# Designing a nanobody against a globin

The target is a globin, with this sequence: MAMLYDEVGGSEFFVRLVDCFYEGVVQDIVLWPLYPDHDDLAGARERLTLFLIQYWGGPTTYSDERGHPRLRQRHFPFAIGELERDRWMLHMQAAVDECATDPNIHAQLTEYMTNAAQHMINR

The starting nanobody, numbered sequentially rather than by an antibody scheme, is: QVQLVESGGGLVQPGGSLRLSCAASGISLRFVDVGWYRQAPGKQRELVARSDLFGSIDYADSVKGRFTISRDNDKSTVYLQMNSLKPEDTAVYYCNIAVINLLLMDDEDSWGQGTQVTVSS

Every structure and outcome here comes from computation, not experiment.

## CDR3 and the neighboring loops

Problem: The binder's Asp107, in CDR3, forms salt bridges with the target's Arg66 and Arg72. What happens when D107N removes its charge?

Solution: The candidate ranks about the same, so the starting sequence remains the working design. Asn107 only grazes Arg72, which suggests that these salt bridges contribute little overall.

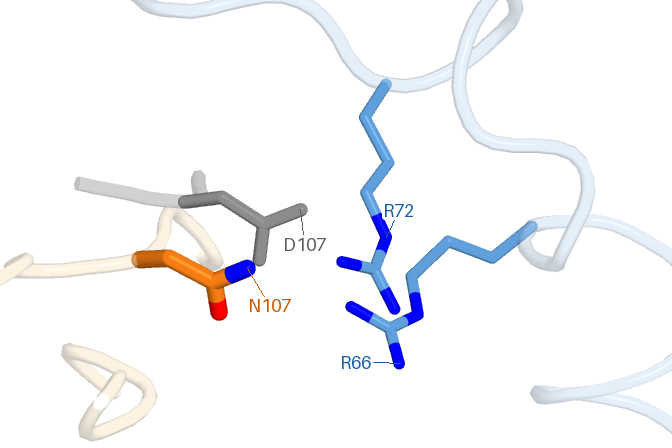
D107N is shown with the old side chain in gray, the new one in orange, and target residues Arg66 and Arg72 in blue. In every panel, a dashed line is a polar contact in that particular model; a bond that most other predictions lack is treated as absent in the text.

Problem: Asn101 in CDR3 makes only slight contact with the target's Ile80 and Met120. How does the longer, nonpolar side chain of N101M fare?

Solution: The mutation is computed to be unfavorable and is dropped. The binder cannot be placed reliably, so there are no contacts to explain why.

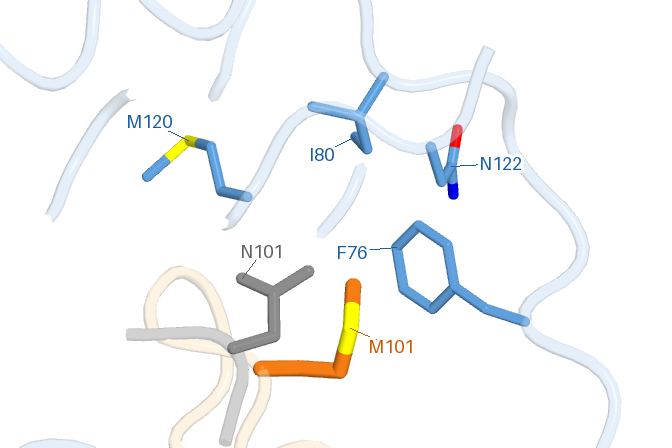
N101M is shown with target residues Phe76, Ile80, Met120 and Asn122.

Problem: Phe31 in CDR1 rests against the target's Tyr112, Asn115, Ala116 and His119. Arg50 in CDR2 touches target Pro69, near the like charge of target Arg72. What do F31Y and R50K do together?

Solution: The ranking hardly moves, and neither is kept. Tyr31 retains only His119, while Lys50 hydrogen-bonds to the target's His68. A loss and a gain may cancel, but the effects cannot be separated.

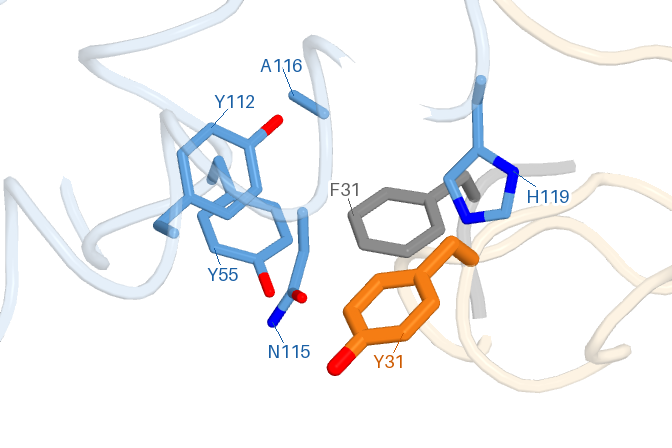
F31Y is shown with target residues Tyr55, Tyr112, Asn115, Ala116 and His119.

Problem: In CDR3, Leu104 contacts the target's Tyr35 and Phe78, and Asp106 contacts its His75. What comes of pairing L104V with D106I?

Solution: This candidate is expected to be a stronger binder and becomes the working design. Val104 keeps Tyr35, Ile106 meets target Arg74, and both reach target Phe76. The binder's Asn101 gains a hydrogen bond to the backbone of target Met120, while its Asp107 loses the Arg72 salt bridge. The loop may sit better overall, though this result credits neither mutation alone.

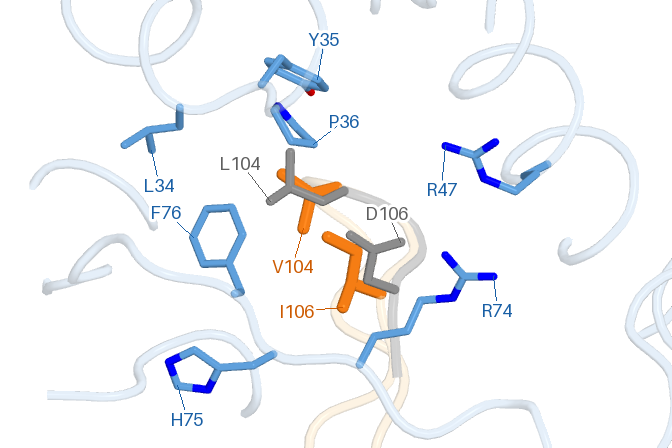
L104V and D106I appear among target residues including Tyr35, Arg74, His75 and Phe76.

## Around the target's Phe51 and Tyr112 helices

Problem: Ile100 in CDR3 lies against the target's Phe51. What does a positive charge do here, with I100R?

Solution: It ranks worse, so isoleucine stays. Arg100 still reaches Phe51 and hydrogen-bonds to target Tyr62, but it sits near the positive target Arg66. Placing a charge against an aromatic surface probably carries a cost, to which repulsion may add.

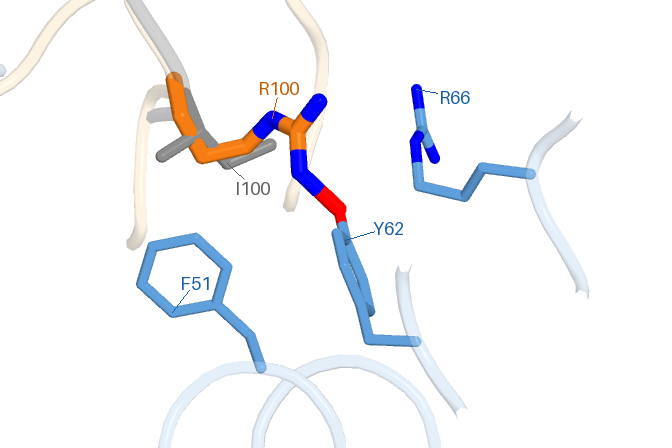
I100R is shown with target residues Phe51, Tyr62 and Arg66.

Problem: In the working design, Phe31 touches the target's Tyr112 and Asn115, and Asn101 bonds to the backbone of its Met120. How do F31H and N101D fare together?

Solution: The pair is computed to be strongly unfavorable and is discarded. No dependable pose emerges. A more polar ring or a new charge beside methionine could be responsible, as could both.

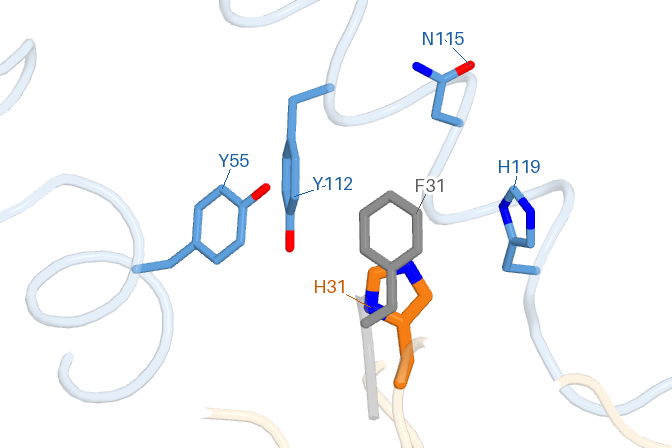
F31H is shown with target residues Tyr55, Tyr112, Asn115 and His119.

Problem: I100E puts a negative charge where the binder's Ile100 meets target Phe51. What is the effect?

Solution: The candidate ranks far worse and is set aside. Glu100 keeps Phe51, hydrogen-bonds to target Tyr62 and forms a salt bridge with target Arg66, but the binder's Asn101 loses its hold on Met120. Since both charges do poorly, this position probably needs a nonpolar side chain: new polar bonds may not repay the cost of stripping water from a charge.

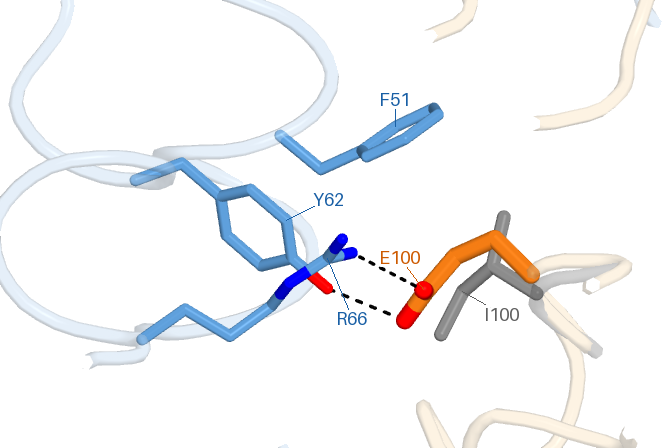
I100E is shown with target residues Phe51, Tyr62 and Arg66.

Problem: Leu53 in CDR2 sits against the target's Phe51 and Tyr55. What happens when L53F adds another aromatic ring?

Solution: A weaker binder is expected, and the mutation is not kept. Phe53 touches the same partners, but the binder's Ile27 parts from target His119 and its Asn101 from target Met120. The rigid ring may nudge the whole nanobody out of place.

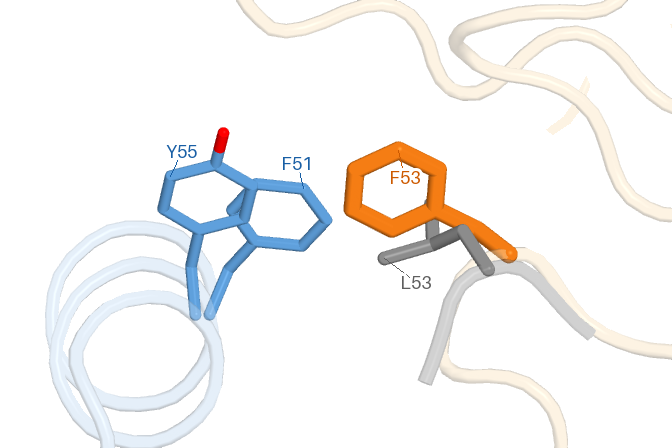
L53F is shown beside target residues Phe51 and Tyr55.

## The target's Arg74–Phe76 loop

Problem: The binder's Ile106 leans on target Arg74 and Phe76, and its Leu53 on Phe51 and Tyr55. What if I106L accompanies L53F?

Solution: The combination ranks worse, leaving the working design unchanged. Leu106 merely brushes the target's Pro36, Arg47 and Gln73, and Phe53 keeps only Phe51. Because L53F is unfavorable by itself, the role of I106L is unclear.

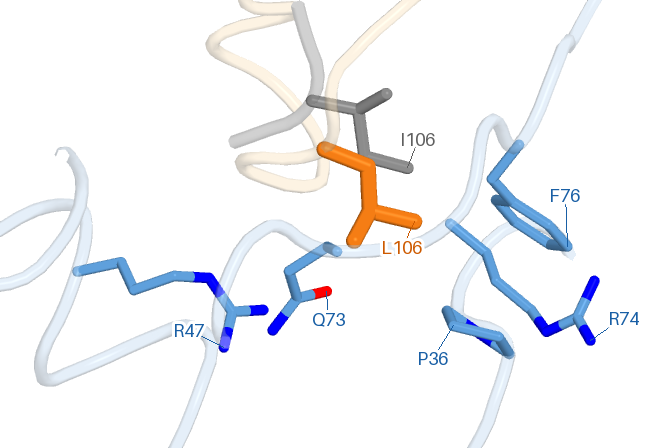
I106L is shown with target residues Pro36, Arg47, Gln73, Arg74 and Phe76.

Problem: How does I106P fare, replacing the same isoleucine against target Arg74 and Phe76?

Solution: It is computed to be highly unfavorable and is dropped. The binder's placement becomes uncertain. Proline restricts the backbone and lacks an amide hydrogen, so it may distort CDR3.

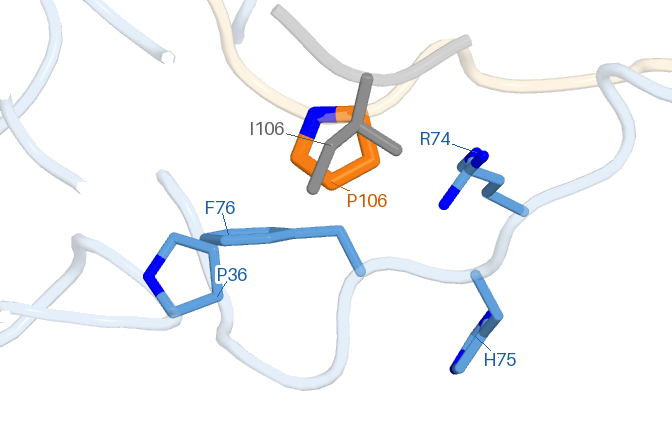
The I106P variant is laid onto the earlier design's pose, with target residues Pro36, Arg74, His75 and Phe76.

## CDR1 and the target's His119

Problem: Ser28 in CDR1 lies just within reach of the target's His119. What does S28D do?

Solution: The candidate ranks better, and Asp28 joins the working design. It settles against His119 and makes a backbone hydrogen bond to it, while the binder's Arg30 gains a salt bridge with target Glu111. The short acidic side chain may help align CDR1 along this helix, although the binder's Leu102 loses contact with target Trp88.

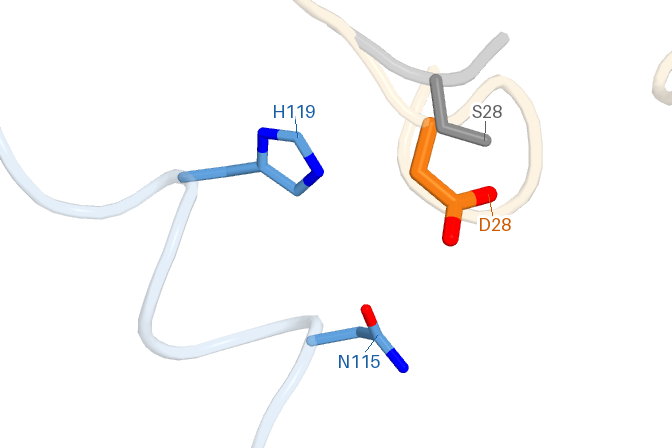
S28D is shown beside target residues Asn115 and His119.

Problem: The binder's Phe31 now covers target Tyr112, Asn115, Ala116 and His119. What follows when F31S makes it small and polar?

Solution: This is expected to be a weaker binder, so phenylalanine stays. Ser31 only skims target Tyr55, and the new CDR1 links to His119 and Glu111 disappear. The ring probably braces the loop against the helix.

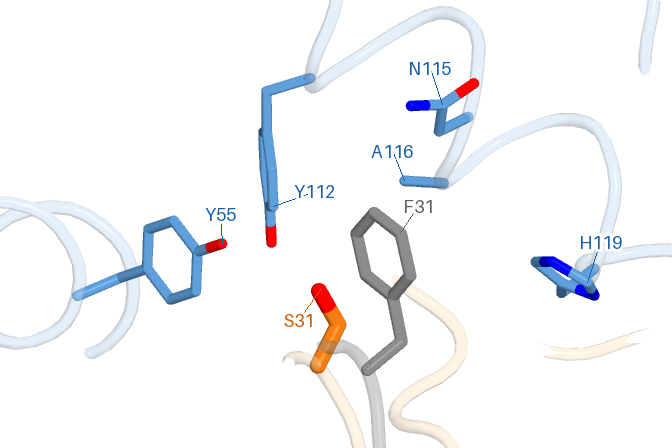
F31S is shown with target residues Tyr55, Tyr112, Asn115, Ala116 and His119.

## The aromatic patch and its rim

Problem: The binder's Leu53 still touches target Phe51 and Tyr55. How does a flexible, charged replacement, L53K, compare?

Solution: The mutation is computed to be favorable and is carried forward. Lys53 keeps Phe51 but releases Tyr55, and the binder's Leu102 regains target Trp88. Lysine's slender chain may offer a nonpolar contact without phenylalanine's bulk while leaving its charge in water, though the contacts do not establish this.

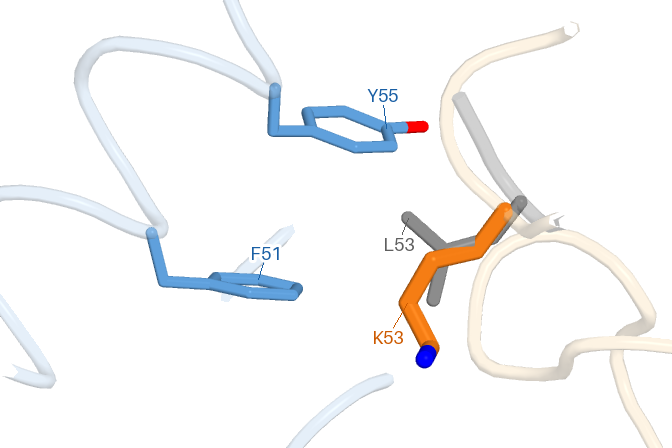
L53K is shown beside target residues Phe51 and Tyr55.

Problem: I106D restores the binder's original aspartate where Ile106 contacts target Arg74 and Phe76. What is the result?

Solution: The ranking is essentially unchanged, and Ile106 is retained. Asp106 makes only glancing contact with target Arg72 and Arg74, and the binder's Leu103 loses its backbone hydrogen bond to target Tyr35. Isoleucine's packing thus seems dispensable here, hinting that L104V may matter more in the earlier pair.

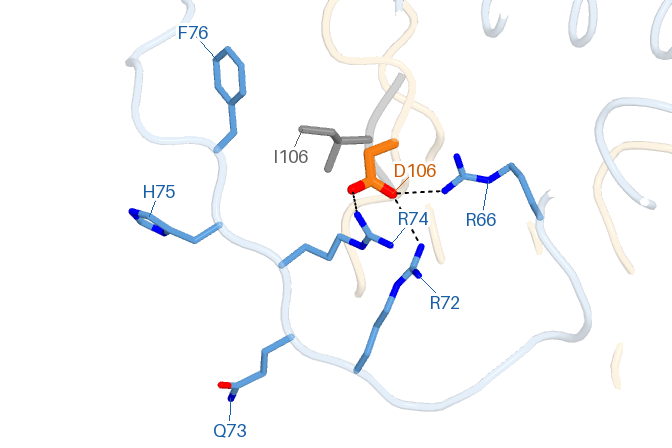
I106D appears among target residues including Arg72, Arg74 and Phe76.

Problem: The binder's Asp107 now only brushes target Arg66 and Gln73. What happens when D107I makes it hydrophobic?

Solution: A much weaker binder is expected, and aspartate stays. Ile107 rests on Arg66, but over in CDR1, Asp28 loses target His119 and Phe31 loses target Ala116. Given that asparagine is tolerated in the starting design, polarity or loop shape probably matters more here than charge.

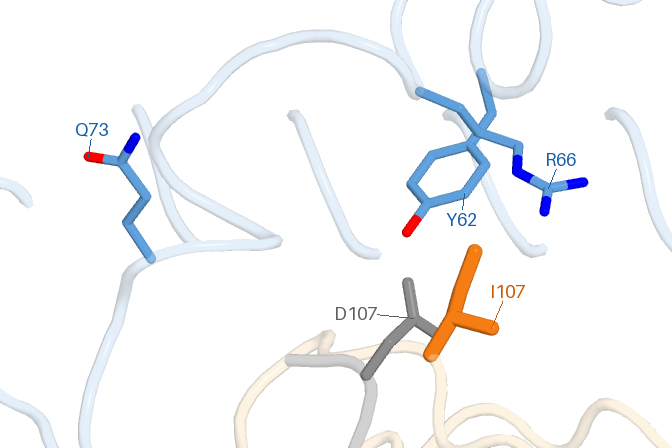
D107I is shown with target residues Tyr62, Arg66 and Gln73.

Problem: Phe54 in CDR2 nestles among the target's Phe51, Gln54, Tyr55 and Tyr62. How does F54I, a swap of one hydrophobic side chain for another, fare?

Solution: It ranks far worse and is rejected. Ile54 reaches only Tyr55, and CDR1 again loses contacts with target His119 and Ala116. A broad, flat ring likely spans this patch in a way that a branched chain cannot.

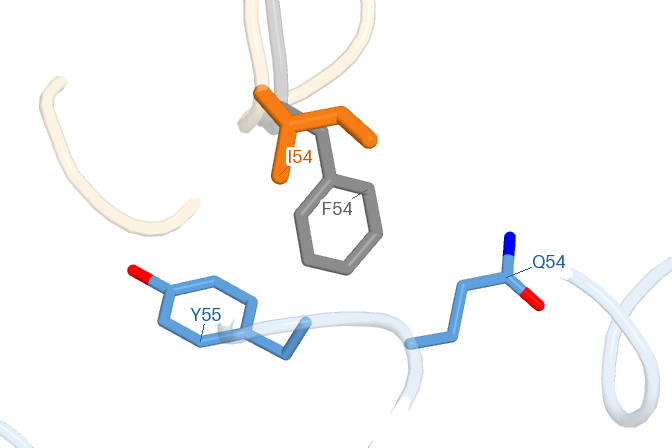
F54I is shown with target residues Gln54 and Tyr55, the old binder laid onto the new pose.

Problem: Leu102 in CDR3 is surrounded by the target's Leu48, Phe51, Trp88 and Ala116. What does L102E do?

Solution: The mutation is computed to be very unfavorable, so leucine remains. There is no trustworthy pose to inspect, but burying a carboxylate among nonpolar side chains is a likely cause.

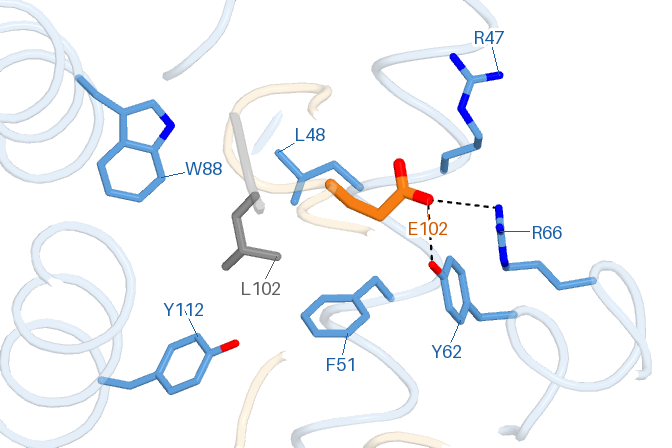
L102E appears among target residues including Leu48, Phe51 and Trp88.

Problem: The binder's Asp28 holds target His119 through packing and a backbone hydrogen bond. What about the longer, neutral side chain of D28Q?

Solution: The candidate ranks worse and is not adopted. Gln28 loses His119 and scarcely reaches target Asn115. Since aspartate outranks both serine and glutamine, its combination of short reach and charge may suit this spot.

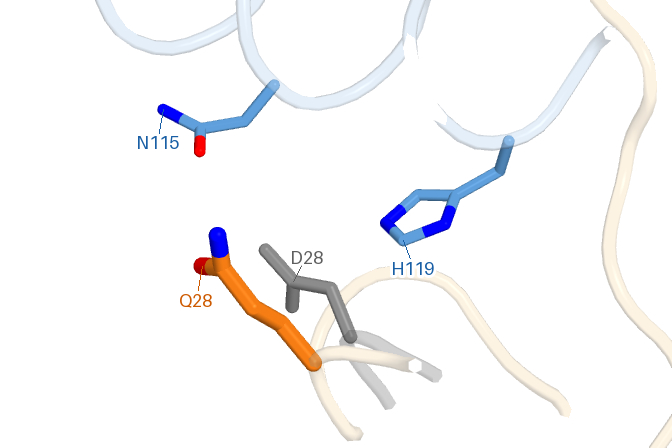
D28Q is shown beside target residues Asn115 and His119.

## The whole interface

The best design carries S28D, L53K, L104V and D106I. It ranks far better than the starting nanobody, and its interface is predicted with confidence.

Its sequence is: QVQLVESGGGLVQPGGSLRLSCAASGIDLRFVDVGWYRQAPGKQRELVARSDKFGSIDYADSVKGRFTISRDNDKSTVYLQMNSLKPEDTAVYYCNIAVINLLVMIDEDSWGQGTQVTVSS

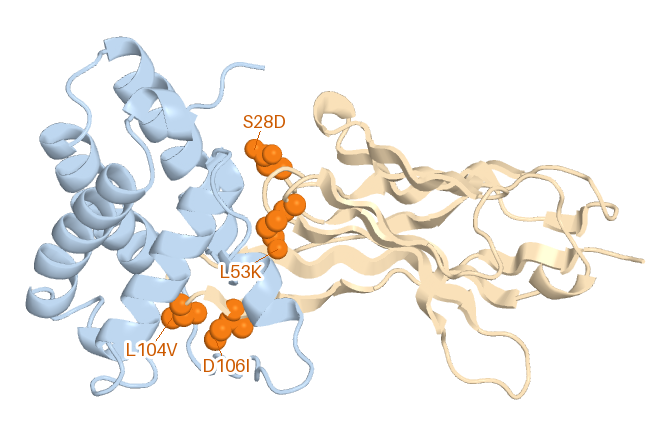
The final complex has the target in pale blue, the binder in pale orange, and the side chains that differ from the start as orange spheres.

## What this globin wants from a binder

The predictions favor a hydrophobic CDR3 core, with Ile100 on target Phe51 and Leu102 among target Leu48, Phe51, Trp88 and Ala116. The binder's Leu103 and Met105 also pack extensively, though neither is tested by mutation. Between the hydrophobic residues, Asn101 is preferred to methionine. Val104 and Ile106 are favored as a pair beside target Phe76, although position 106 also accepts aspartate. Position 107 does best with a small polar side chain.

In the other binder loops, the predictions favor aromatic rings at position 54, against target Phe51, Tyr55 and Tyr62, and at position 31, along the helix bearing His119. Charge is favored next to these rings, as a short aspartate at 28 and a flexible lysine at 53.

They argue against either charge at binder position 100, glutamate at 102, proline at 106, isoleucine at 107, phenylalanine at 53 and glutamine at 28, and against giving up the ring at 31 or 54. On this surface, preserving the nonpolar core and the seating of the loops appears to count for more than adding a salt bridge.